The target is a Nudix hydrolase domain-containing protein from the Terrabacteria group.

Target sequence: MPDLAFETGPDATKNARIRFGCSVIIPDDQGRILLQKRTDGDFWSLPAGGMDPGETPTQTAIREVREETGLEVELIRFLGLYSDPELCTIYPDGNRMQLVGASFLARIVGGKMIASNEETAELRWFAPDALPENITPLSRIRLRSYLNGDNCHVD

Starting binder sequence: MKVNFPDLPPEQLALIQRLVDAFVASNPTDFEGRREARMEVFSALLREAKRAGSQPLKRAAFAIKDRLRDGE

Here is the predicted structure of the unmutated complex.
Amino acid sequence: MPDLAFETGPDATKNARIRFGCSVIIPDDQGRILLQKRTDGDFWSLPAGGMDPGETPTQTAIREVREETGLEVELIRFLGLYSDPELCTIYPDGNRMQLVGASFLARIVGGKMIASNEETAELRWFAPDALPENITPLSRIRLRSYLNGDNCHVD
Amino acid sequence: MKVNFPDLPPEQLALIQRLVDAFVASNPTDFEGRREARMEVFSALLREAKRAGSQPLKRAAFAIKDRLRDGE
């Protein structure tokens, strides 16, 4: 059961607010990708989260990785921007959002990966050819683009 | 700020509303203070969700964390 609801179609985001966030692809030395599964849902996703007032996108990306995984990362490359104007994310309180995501490739430079935290999230490394079926649509698009070697995606 | 979570019992809605009202009233003076106050609300709701065994309240905690991100 997904932890968010979605509406699709040409008018889906008519009354939505724009929410900017960042996602981060973190490969290990074997090319496995770090994913998280939040304890309030059943889907795997990239480490990701919304931009706070007072931050830049790169600061957001680094902070979200630290908060969600315990890892310190260096951002190596901007992978692109994505937003789907026909996809509205609906929160449990009825808030409607069109998500805009900046994605980055990162390298681990420090920190200690937290163990799975039953209060917030489970963390797991996945081989690129063994990704889970239950990945969020936004993370699936970003992973596919990265694994295909796309230079930079905007749109 | 008025909150509405149709899947929650009244006592959990009241808790969320009290924490949100206190967050708004605190009006932290800088960005880090605001983030800290927001995370305190999130942590309090997660603790209650664990105590009550409530997945709907856990979902609400994450939604409130995102909703309080903005300066409204």

All structures and binding effects described here are computed predictions, not measurements.

## Round 1: F42D

The sequence containing F42D is predicted to bind far more loosely. Binder F42, in helix 2, only grazes target T120, and the variant has no reliable bound pose. A negative charge may be unwelcome near the target's acidic E118 and E119, or the ring may support the binder's fold. The starting design remains the running best.

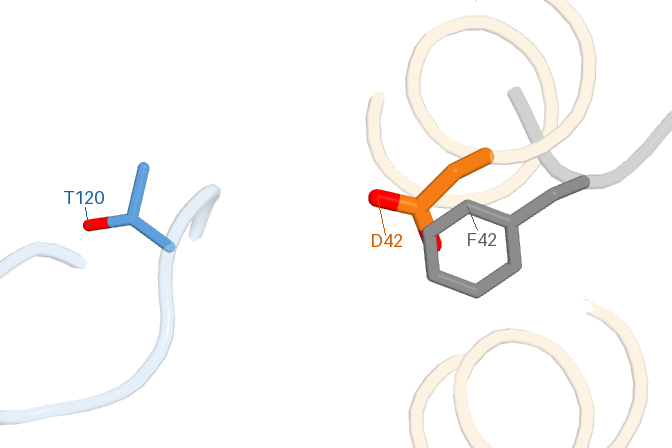
F42D beside target T120, with the old side chain gray, the new one orange and target residues blue. Each close-up shows one of several predicted models, with close polar atoms joined by dashes; some don't hold up in repeat predictions, and the text doesn't count them.

## Round 2: M39R/S43R/D70Y

For this binder, M39R/S43R/D70Y is predicted to help binding. Two helix 2 positions that lacked steady contacts now form salt bridges, R39 with target E67 and R43 with target E118. In helix 3, position 70 trades a salt bridge with target R19 for packing against it. Charge matching plausibly contributes, but no change is isolated. All three enter the running best.

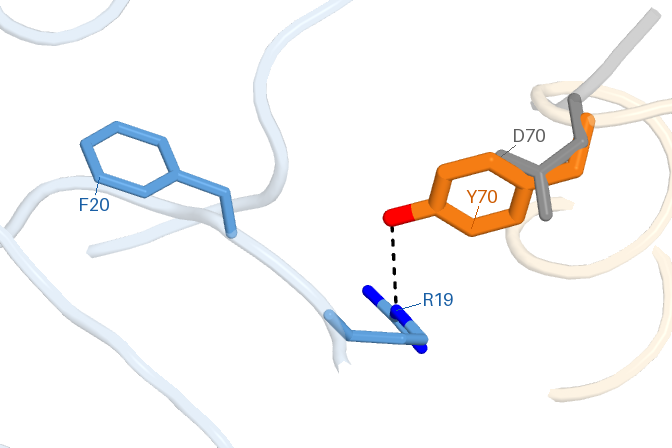
D70Y with target R19 and F20.

## Round 3: F42W/A63G/R67V

The computed binding call for F42W/A63G/R67V is a large loss. Beforehand, binder F42 rests on target E119, A63 rests on target Y91, and R67 pairs with target D93. The variant cannot be placed reliably. Crowding by tryptophan, a helix loosened by glycine and the lost charge are all possible causes. None of the changes is kept.

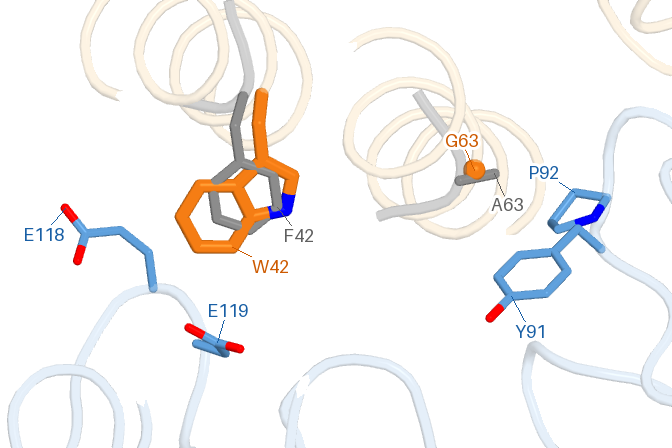
F42W and A63G with target Y91, P92, E118 and E119.

## Round 4: K58A

Carrying K58A, the binder is expected to attach more firmly. In helix 3, K58 touches target T39 and D40 and hydrogen-bonds to the T39 backbone, whereas alanine touches only D40. Elsewhere, binder R39 and L46 gain contacts with target E119, while binder K65 loses its salt bridge there. The smaller side chain may let the helices settle better. This becomes the running best.

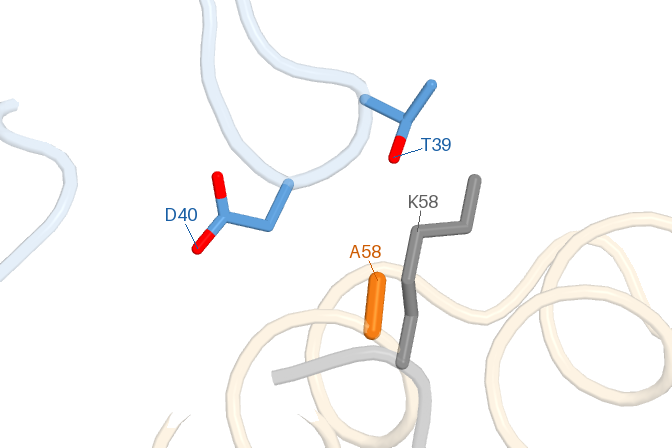
K58A with target T39 and D40.

## Round 5: F5L/R59K/R69K

The sequence containing F5L/R59K/R69K binds far more loosely in the model and is dropped. Leucine at loop position 5 keeps target D93 but loses P92. In helix 3, K59 adds a salt bridge to target D3, and K69 keeps the one to target D52 but packs less extensively. Binder D66 also stops packing against target Y91. Lost packing may outweigh the preserved charges.

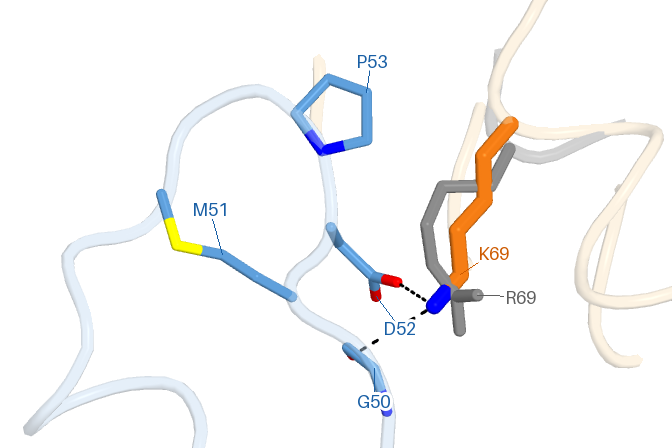
R69K with target G50, M51, D52 and P53.

## Round 6: R39M/R59A/Y70D

For this binder, R39M/R59A/Y70D is predicted to hinder binding severely. The changes remove R39, which pairs with target E67 and E119, and the side chains lying against target D40 and R19. No dependable pose emerges, though losing two positive charges beside acidic residues is a plausible cost. The running best stands.

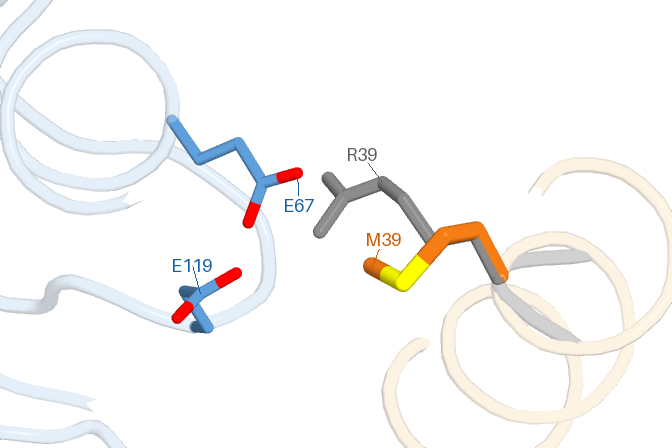
R39M laid onto the earlier design's pose, with target E67 and E119.

## Round 7: A37L/F42M/D66W

The computed binding call for A37L/F42M/D66W is a gain. In helix 3, D66 contacts target R19 and Y91. Tryptophan gives up the R19 salt bridge but touches both, reaches target G50, M97 and L99, and hydrogen-bonds to Y91. Binder position 37 still has no steady contact, and M42 meets target E119 as F42 did. Covering the largely nonpolar patch is the likeliest benefit, though D66W is not isolated here. All three changes join the running best.

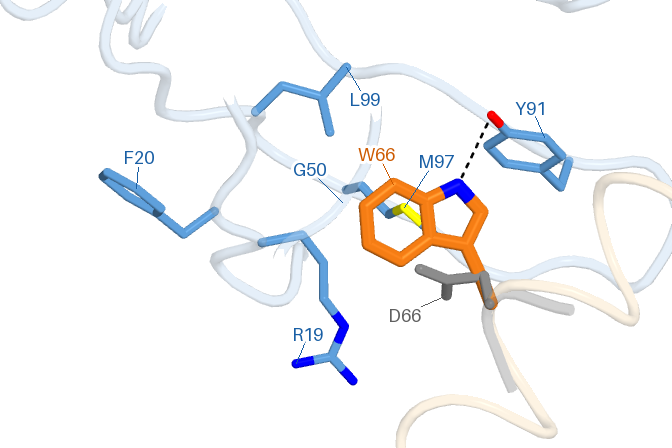
D66W with target R19, F20, G50, Y91, M97 and L99.

## Round 8: P9S/I16V/E72D

Carrying P9S/I16V/E72D, the binder is expected to attach about as firmly. Loop position 9 and helix 1 position 16 have no steady target contact before or after. At the binder's C-terminus, D72 preserves the salt bridges to target R17 and R19. The changes are not kept.

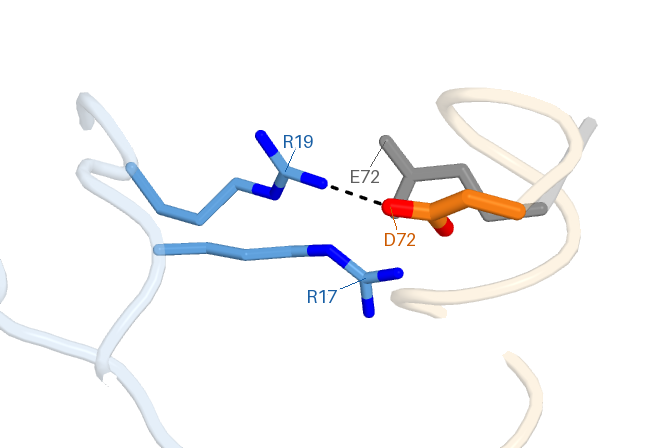
E72D with target R17 and R19.

## Round 9: F5I/R39F/L46R

The sequence containing F5I/R39F/L46R is predicted to bind far more loosely and is discarded. In the running best, F5 lies against target P92 and D93, R39 brushes target E67, and helix 2 residue L46 rests on target E118 and E119. Arginine might seem suited to those glutamates, but without a trustworthy pose the contacts cannot explain the loss.

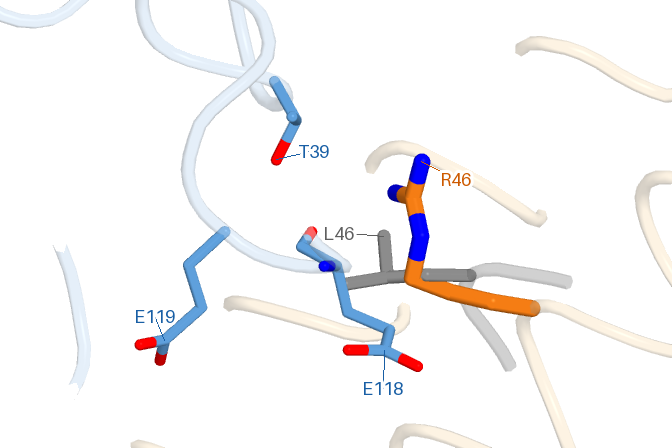
L46R with target T39, E118 and E119.

## Round 10: E72D

For this binder, E72D alone is predicted to be roughly binding-neutral. The shorter acid still pairs with target R17 and R19, suggesting that the chain end can accommodate either length. The running best keeps E72.

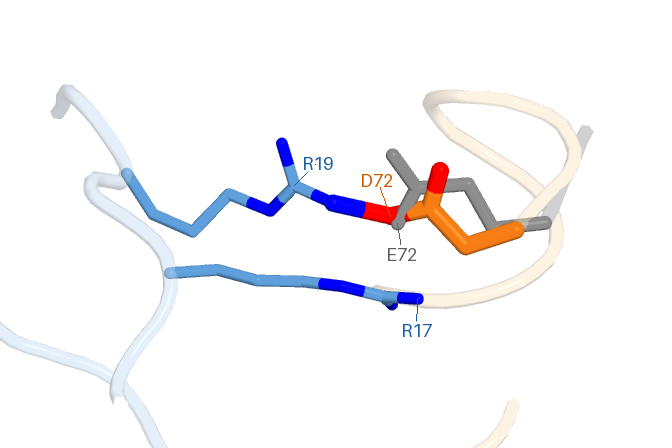
E72D beside target R17 and R19.

## Round 11: R67N

The computed binding call for R67N is a loss. This helix 3 position exchanges a salt bridge with target D93 for hydrogen bonds to target D93 and N95. Neutral hydrogen bonds apparently do not replace the charge pair, and R67 stays.

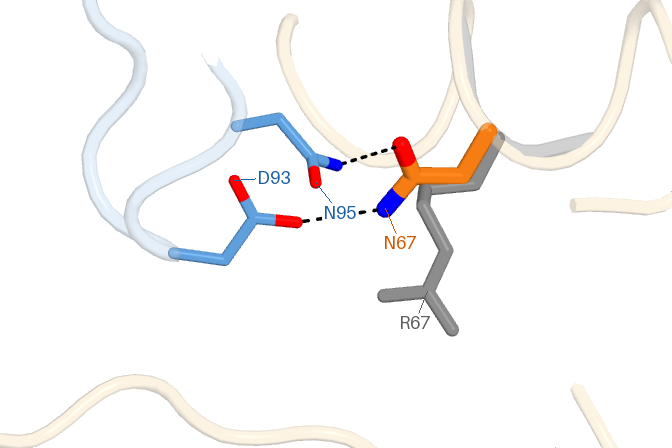
R67N with target D93 and N95.

## Round 12: L13Q

Carrying L13Q, the binder is expected to attach with about equal firmness. Neither side chain at this helix 1 position steadily touches the target. Binder R39 regains a salt bridge to target E67 without evident benefit, and the running best is unchanged.

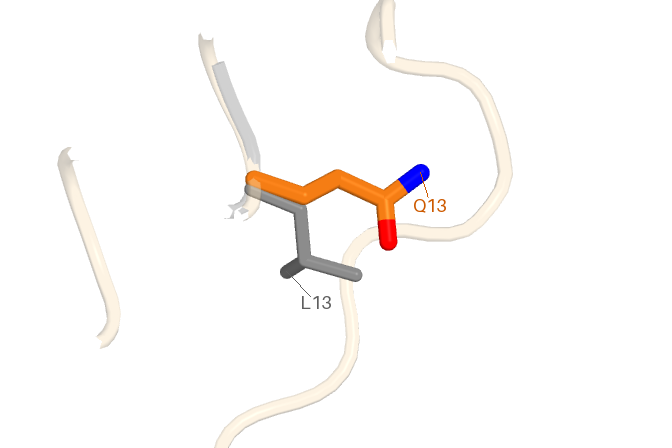
L13Q, with no target residue close enough to be drawn.

## Round 13: W66L

The sequence containing W66L is predicted to bind more loosely. Leucine still touches target Y91 and M97, but loses R19, G50, L99 and the Y91 hydrogen bond. Binder Y70 also loses target M51 and P53. This single change suggests that the patch favors the broad indole ring over a smaller hydrophobic group. W66 stays.

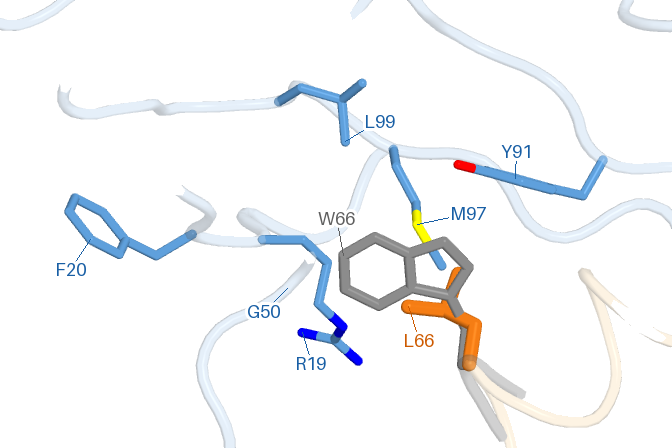
W66L with target R19, F20, G50, Y91, M97 and L99.

## Round 14: A58R/W66M/E72W

For this binder, A58R/W66M/E72W greatly hinders modelled binding. R58 restores bulk beside target T39, M66 loses target G50, L99 and the Y91 hydrogen bond, and W72 touches target R17 and R19 without salt bridges. Each could contribute, and none is carried forward.

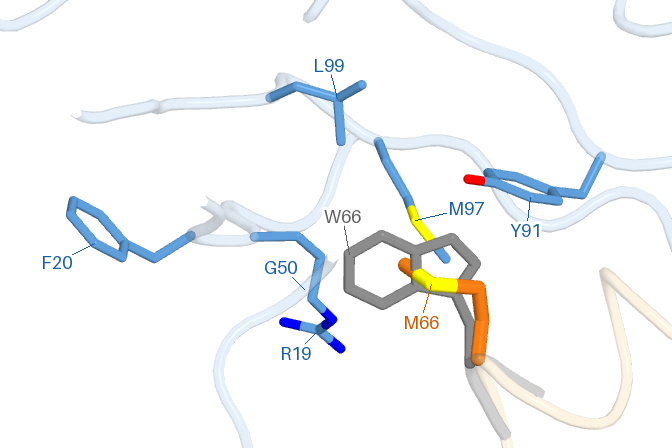
W66M with target R19, F20, G50, Y91, M97 and L99.

## Round 15: I16V/P28V/E72D

The computed binding call for I16V/P28V/E72D is essentially no change. The valines, in helix 1 and a loop, lack steady target contacts like the residues they replace, and D72 holds target R17 and R19. The running best stands.

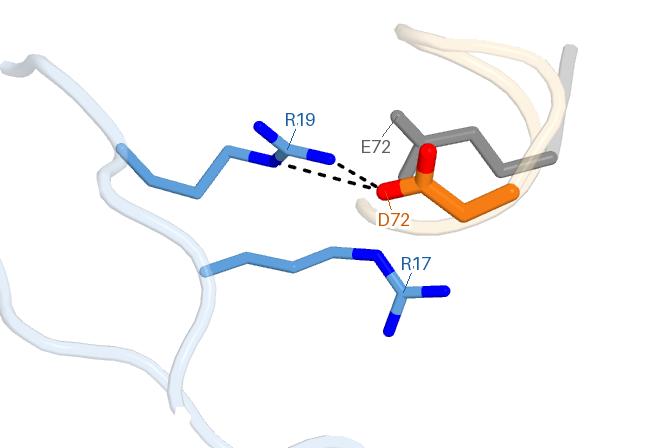
E72D near target R17 and R19.

## Round 16: W66P

Carrying W66P, the binder is expected to attach far less firmly, and no reliable pose is found. Proline removes the ring covering target Y91, M97 and L99 and, lacking a backbone amide hydrogen, probably disrupts helix 3 as well. The change is dropped.

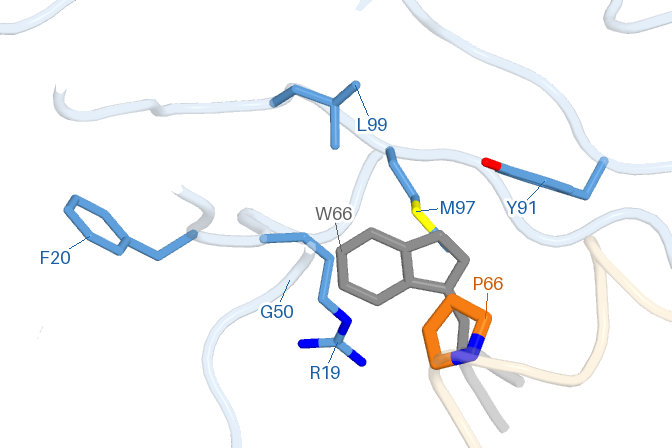
W66P laid onto the earlier design's pose, with target R19, F20, G50, Y91, M97 and L99.

## Round 17: S26A/G33A/E72D

The sequence containing S26A/G33A/E72D is predicted to bind about as tightly. Binder positions 26 and 33, in helices 1 and 2, make no steady target contact either way, and D72 again pairs with target R17 and R19. The changes are not adopted.

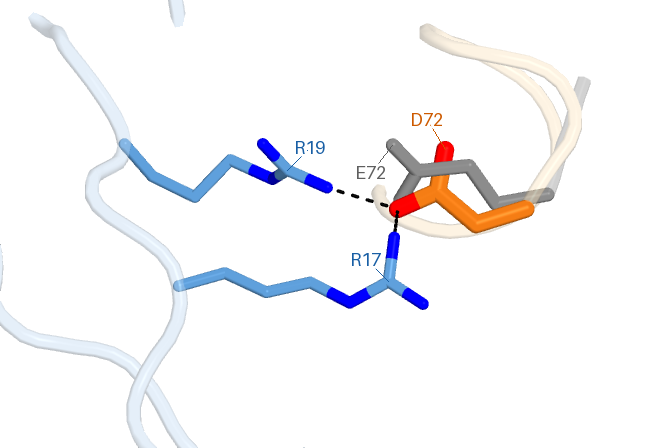
E72D alongside target R17 and R19.

## The final design

The overall best comes from round 7. It carries A37L/M39R/F42M/S43R/K58A/D66W/D70Y and is predicted to bind far better than the start.

Final binder sequence: MKVNFPDLPPEQLALIQRLVDAFVASNPTDFEGRRELRREVMRALLREAKRAGSQPLARAAFAIKWRLRYGE

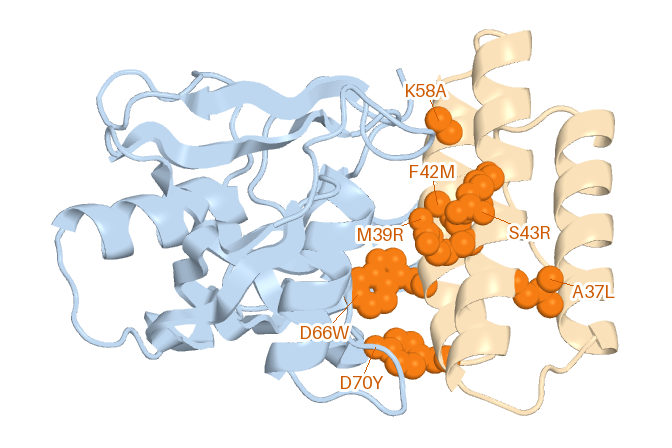
The final complex, with the target pale blue, the binder pale orange and side chains that differ from the start as orange spheres.

The predictions favor an interface centred on binder helix 3. Single changes support tryptophan at 66 against target Y91, M97 and L99, arginine at 67 opposite target D93, and a small residue at 58 beside target D40. At binder position 72, either acid suits target R17 and R19.

Evidence from grouped changes is less certain. It favors keeping binder F5 on target P92, Y70 on target R19, and M42 and L46 against target E119. It also favors arginines at binder positions 39, 43, 59 and 69, facing the target's acidic E67, E118, D40 and D52, respectively.

The changes tried at binder positions 9, 13, 16, 26, 28 and 33 make little difference. The predictions argue against aspartate at 42, removing the charge at 67, and replacing W66 with a smaller side chain, especially proline.